Student: The target is 6-carboxy-5,6,7,8-tetrahydropterin synthase from Cellvibrionales: MHTVELYKEFRFDAAHFLPHAPDGHPNKRMHGHSFRVSVFMRGAPNAETGLLQDLQEVNEAIAKVHDLLDHNTLNEIAGLEVPTLENLSIFIFNALADALPTLYKVGVHRDSLHEGCEYVGRAA

The starting minibinder is: MSERERLFERNRRIAKEIAERYGDEYLFEELYDFIRELDIERLMSAEKIFEKIEEYYDRERGLQ

In silico complex, binder last:
């Protein structure tokens, strides 16, 4: 039995602020960020088809999440009222999980700041 | 001037206008940092993000 990790990435741009940041803190201001999201599926490929997960299904699920987030104000999305990297990674995982039974991990990164969060939402 | 430089400068002027309209020089710094991280494709659509930021600040003023 072989275990593989299949992935897809997408980017979105959005406005956000952190409502609990101290007054005067940059994160208290509404501002924009570009985000890179990594979506990881993990498991054994189907013995007959050779596929872990149909990438067209992955693309379709990703497109819905992309359209929800891209060029929007994250704070106005239910579940993202406090739109930290941590909450974004969890939110995106949960938004994809029903469509992607092999979904293992979601990473959200701000590459210009050299930072990110990875949420492992399934044990394997 | 390169295409990226033209798009960047256009967005920088918009960012400055927004910061002047809402009276917060730190806002310009935040908007400048945002556009600095964008490639050409994202610079072409950055105005949509600025519109969302303007909408937020307009509502904040309306709540006073």
């Amino acid at each position: 039995m072989h275990t593989v990790e299949l992935y897809k990435e997408f980017r979105f741009d959005a406005a956000h602020f952190l409502p609990h940041a101290p007054d005067g803190h940059p994160n208290k201001r509404m501002h924009g960020h570009s985000f890179r999201v990594s979506v990881f599926m993990r498991g054994a490929p189907n013995a007959e088809t050779g596929l872990l997960q149909d990438l067209q299904e992955v693309n379709e699920a990703i497109a819905k999440v992309h359209d929800l987030l891209d060029h929007n104000t994250l704070n106005e999305i239910a579940g993202l009222e406090v739109p930290t990297l941590e909450n974004l990674s969890i939110f995106i995982f949960n938004a994809l999980a029903d469509a992607l039974p092999t979904l293992y991990k979601v990473g959200v990164h701000r590459d210009s700041l050299h930072e990110g969060c990875e949420y492992v939402g399934r044990a394997a | 001037m390169s295409e990226r430089e033209r798009l960047f400068e256009r967005n920088r002027r918009i960012a400055k206008e927004i910061a002047e309209r809402y009276g917060d020089e730190y806002l310009f710094e935040e908007l400048y940092d945002f556009i600095r991280e964008l490639d050409i494709e994202r610079l072409m659509s950055a105005e949509k993000i600025f519109e969302k930021i303007e909408e937020y600040y307009d509502r904040e003023r309306g709540l006073q």

Tutor: All structures and changes in binding discussed here are computed predictions, with no measurement to confirm them.

Student: What does L31N, in the binder's second helix, do?

Tutor: It is expected to give a stronger binder. The starting design has no reliable placement on the target, whereas N31 rests against target H31 and hydrogen-bonds to the backbone of target G32. Leucine's side chain cannot make that bond, so the amide may help fix the binder's position. This design becomes the parent, on which further mutations are made.

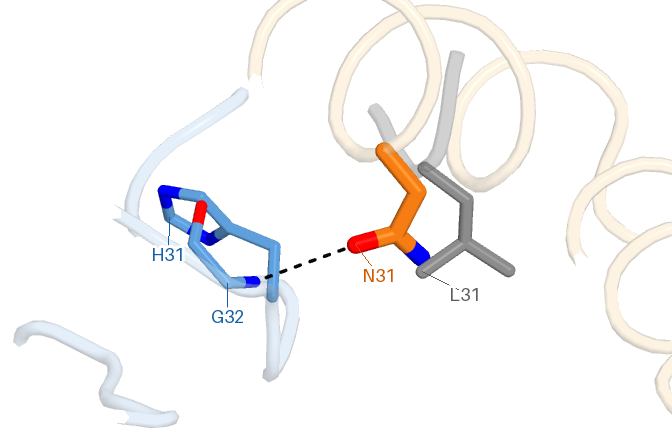
L31N is shown with the old side chain in gray, the new one in orange, and target H31 and G32 in blue. Only one of the repeated predictions is pictured each time, with dashes for its possible hydrogen bonds; the text goes by what most predictions agree on, which may be fewer bonds.

Student: And D24S, in a binder loop?

Tutor: A weaker binder is expected, so the parent stays. D24 forms a salt bridge with target R29, and with serine no clear binding arrangement emerges. The loss of negative charge is a likely cause.

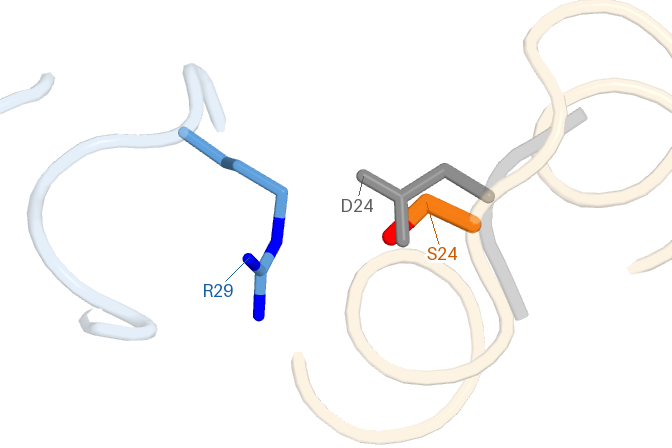
D24S is shown beside target R29.

Student: What about D24F, E30V, R42G and S45V together?

Tutor: This variant is also expected to be a weaker binder, and its placement is uncertain. In the parent, D24 and R42 form salt bridges with target R29 and D13, E30 touches target P26 and H31, and S45 hydrogen-bonds to target H71. All those polar side chains go at once, so no single mutation can be blamed.

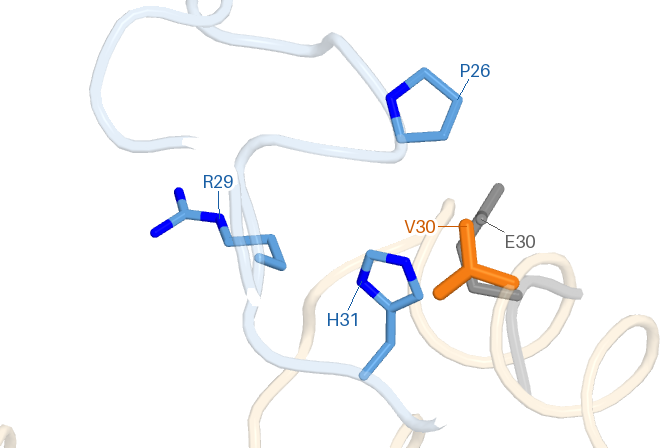
E30V appears with target P26, R29 and H31.

Student: How does D24W fare alone?

Tutor: It is expected to be a much weaker binder, with no dependable docking. Like serine, tryptophan cannot form the salt bridge with target R29, and its bulk may add a further cost. The parent keeps D24.

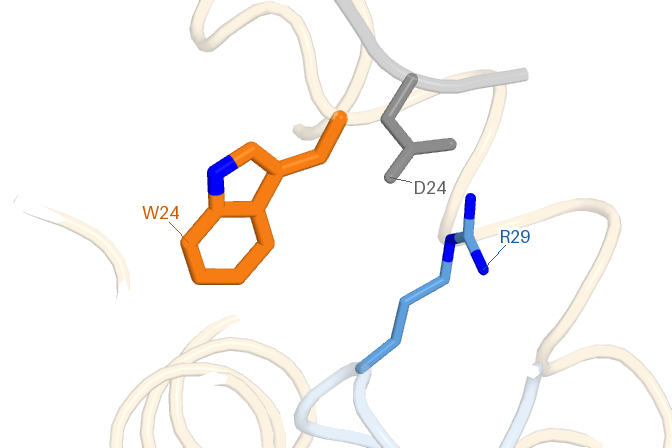
D24W is overlaid on the parent's pose near target R29.

Student: What happens with F34Y, in the second helix?

Tutor: The design is expected to be a stronger binder and becomes the parent. The ring still lies against target D13, G32 and H33, and tyrosine adds a hydrogen bond to that aspartate. This plausibly outweighs the contacts lost between binder E37 and target S34, and between binder I49 and target A15.

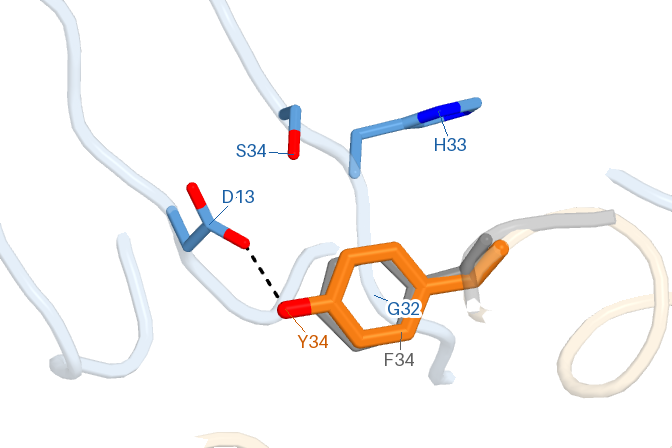
F34Y is shown among target D13, G32, H33 and S34.

Student: And Y56L, in the third helix?

Tutor: Expect a much weaker binder, so Y56 stays. Leucine still touches target F17 and M30, but neighboring binder Y57 loses its hydrogen bond to the backbone of target M30. The broad aromatic ring may seat this part of the helix in a way leucine cannot.

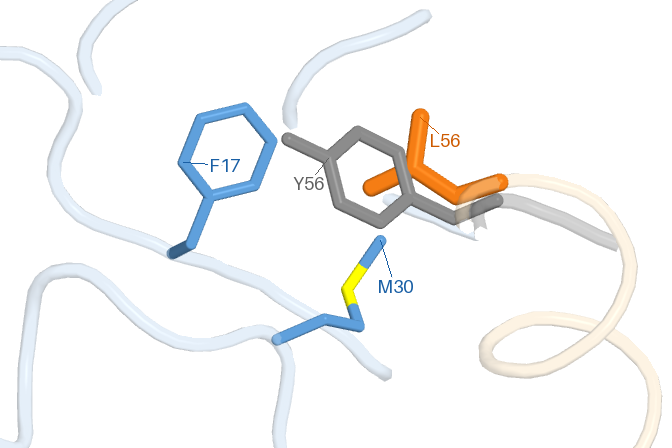
Y56L appears beside target F17 and M30.

Student: What does E30A do in the second helix?

Tutor: A stronger binder is expected, and the mutation is carried forward. Alanine keeps the contacts with target P26 and H31, while binder Y26 now reaches target G24 and P26, and binder L27 reaches target R29. A small, helix-friendly side chain probably lets its neighbors settle closer.

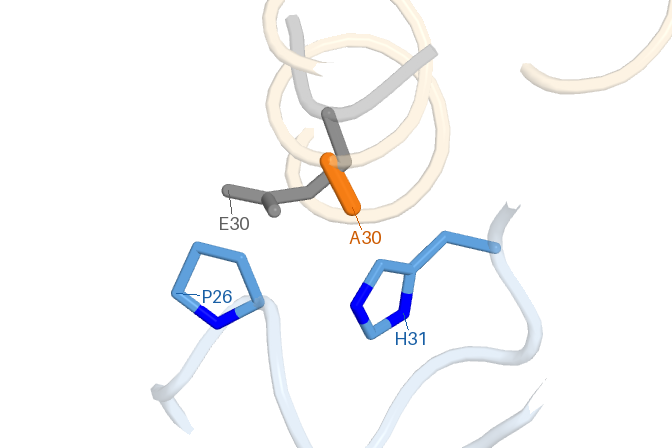
E30A is shown with target P26 and H31.

Student: How about K52R, in the third helix?

Tutor: It is expected to bind about as well as the parent, which is retained. Lysine only grazes target H71, N72 and T73, while arginine hydrogen-bonds to target N72 and the backbone of target H71. The contacts do not explain why these bonds bring no gain.

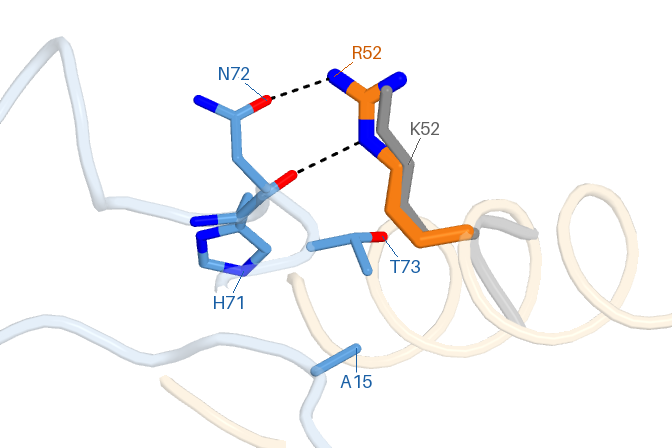
K52R is drawn near target H71, N72 and T73.

Student: Suppose a trial combines L27D, K52R, Y56R and R61H?

Tutor: That design is expected to be a much weaker binder, with no settled position on the target. In the parent, L27 touches target R29 and Y56 meets target F17 and M30, while K52 makes little contact and R61 nothing steady. Placing a charge against the nonpolar patch may hurt, but the trial does not isolate Y56R.

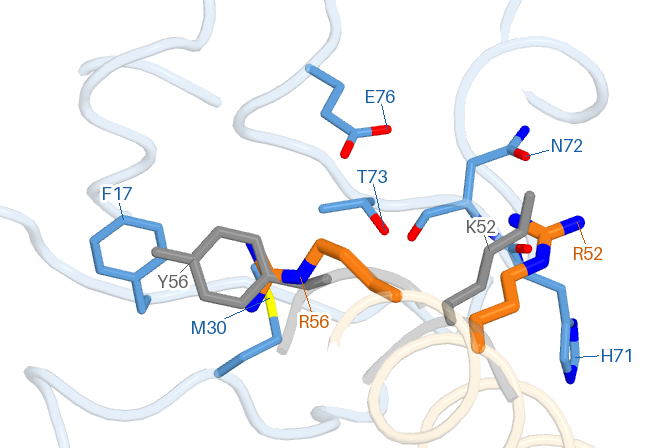
K52R and Y56R are overlaid on the parent's pose near target F17, M30, H71 and N72.

Student: And L27F, L38K, K52Y and Y57R?

Tutor: Again a much weaker binder is expected, and its contacts cannot be trusted. The parent's Y57 lies against target M30 and bonds to its backbone, L27 meets target R29, and L38 and K52 only brush the surface. Losing Y57 is a plausible cause, though any of the mutations could contribute.

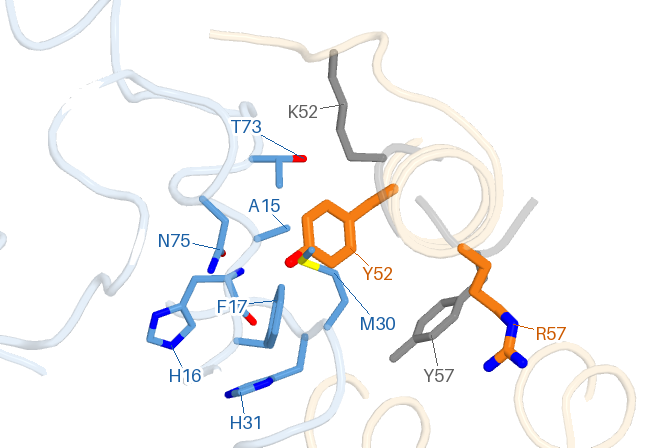
K52Y and Y57R are superimposed on the parent's pose near target F17, M30, H31 and T73.

Student: What comes of D39K, in a binder loop?

Tutor: It is expected to make a much weaker binder. D39 forms a salt bridge with target R11, and the variant has no convincing placement. Reversing the charge probably turns attraction into repulsion, and the parent keeps its aspartate.

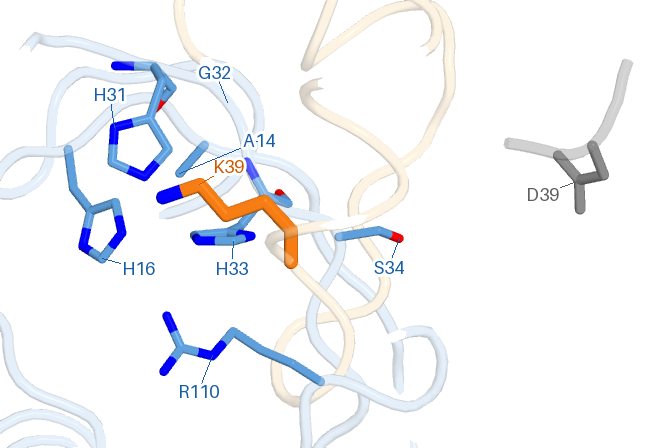
D39K is laid onto the parent's pose, with target H31, G32, H33 and S34 among the residues drawn.

Student: What about I53Q, in the third helix?

Tutor: This is expected to be a weaker binder and is set aside. Isoleucine sits against target M30 and H31. Glutamine keeps only the methionine contact and adds a bond to its backbone, but binder N31 loses its contact with target H31 and its bonds to the backbone of target M30 and G32. The new amide may disrupt a better interaction next door.

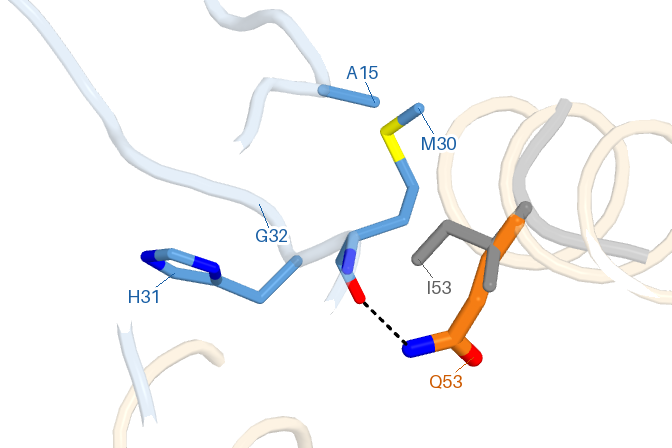
I53Q is shown with target A15, M30, H31 and G32.

Student: How do A30V, Y34I, D39E and I53K fare together?

Tutor: The expectation is a much weaker binder, without a reliable bound structure. The mutations add bulk beside target P26 and H31, remove the tyrosine bonding to target D13, lengthen the acid paired with target R11, and put a charge near target M30. Their effects cannot be separated.

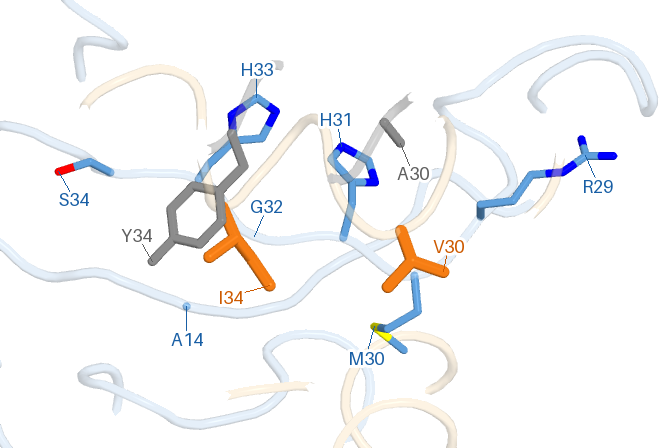
Y34I and A30V are overlaid on the parent's pose near target M30, H31, G32 and H33.

Student: And R42D, in the third helix?

Tutor: It is expected to be a much weaker binder, so R42 remains. Arginine touches target R11 and D13, forming a salt bridge with the aspartate despite the nearby positive charge. D42 instead pairs with target R11 and sits near the like charge of target D13, while binder D39 loses its own bridge to target R11. The two binder acids may compete for one partner.

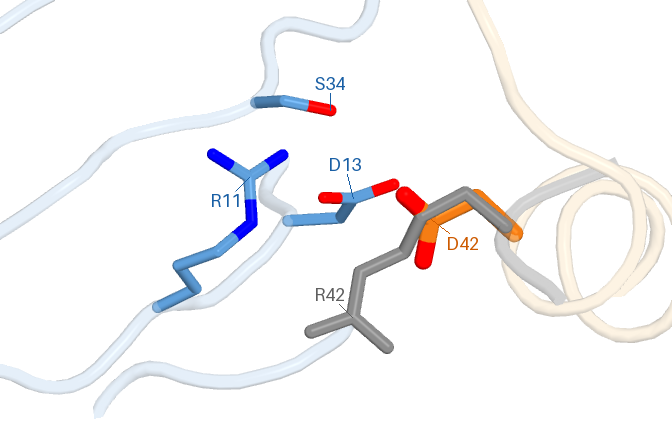
R42D appears with target R11, D13 and S34.

Student: What does the loop mutation L38T do?

Tutor: A weaker binder is expected, and L38 is kept. Leucine lightly brushes target D13 and S34, and threonine only the latter. Such marginal contacts do not explain the result.

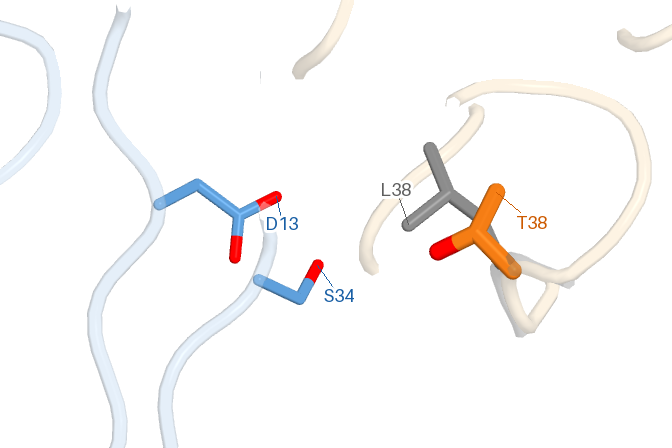
L38T is shown near target D13 and S34.

Student: What about E37S, S45T, K52R and I53V together?

Tutor: This combination is expected to be a stronger binder and becomes the parent. In the second helix, S37 makes less contact with target S112 than glutamate does. In the third, T45 keeps serine's hydrogen bonds to target H71 and adds packing against it. R52 bonds to the backbone of target H71 and both bonds to and rests on target N72. V53 stays against target M30 but leaves target H31. K52R makes no clear difference alone, so the gain probably needs at least one of the other mutations.

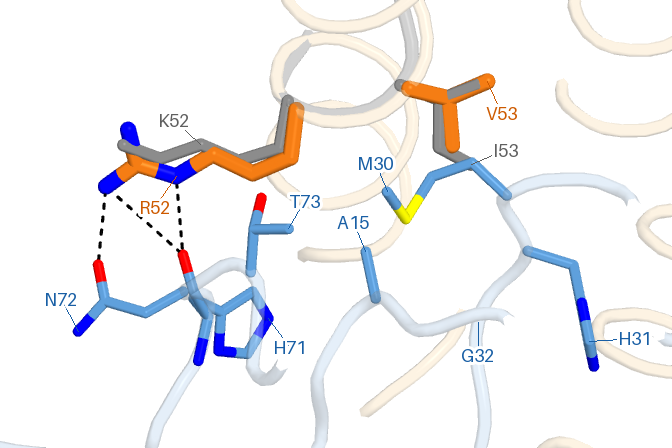
K52R and I53V are drawn with target M30, H31, H71 and N72.

Student: And D24E, Y26R, K48S and Y56N?

Tutor: That variant is expected to be a much weaker binder, with its placement unresolved. In the parent, D24 pairs with target R29, Y26 covers target G24, P26 and R29, K48 touches target H71, and Y56 meets target F17 and M30. Losing both rings and bringing arginine near target R29 could each hurt, but neither is isolated.

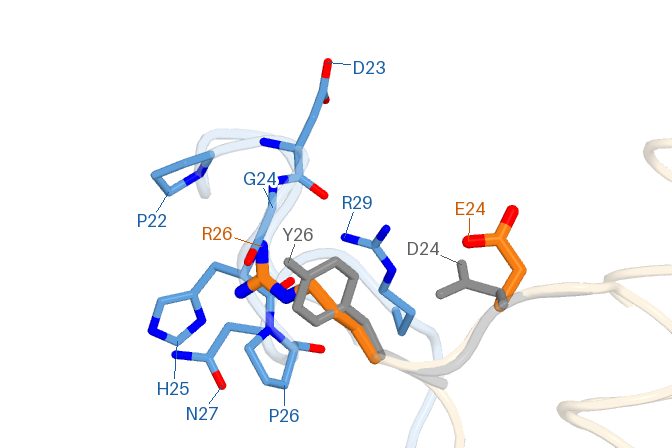
Y26R and D24E are superimposed on the parent's pose near target G24, P26 and R29.

Student: Which design is best overall?

Tutor: The one carrying E30A, L31N, F34Y, E37S, S45T, K52R and I53V. It has a confidently predicted interface and is expected to be a much stronger binder than the start.

Its sequence is: MSERERLFERNRRIAKEIAERYGDEYLFEANYDYIRSLDIERLMTAEKIFERVEEYYDRERGLQ

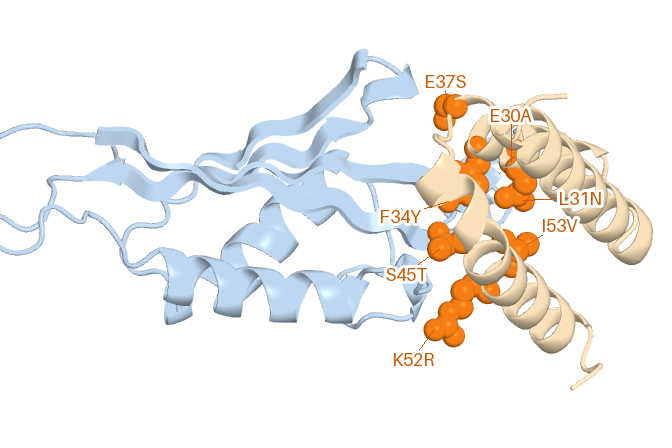
The final complex shows the target in pale blue and the binder in pale orange, with side chains that differ from the start as orange spheres.

Student: So what does this target want from a binder?

Tutor: In the binder's second helix, the predictions favor a small residue at 30, asparagine at 31 to bond to the target's backbone, and tyrosine at 34 to combine packing with a bond to target D13. They also favor complementary charges, with binder D24, D39 and R42 facing target R29, R11 and D13, respectively.

In the third helix, they favor a nonpolar residue at 53 and tyrosine at 56 against the patch around target M30 and F17. Binder Y57 bonds to the backbone there, and binder T45 and R52 engage the loop around target H71, though their individual benefits are less certain.

The predictions argue against removing or reversing the paired charges, replacing the ring at binder position 56, or adding a polar contact at the expense of existing ones.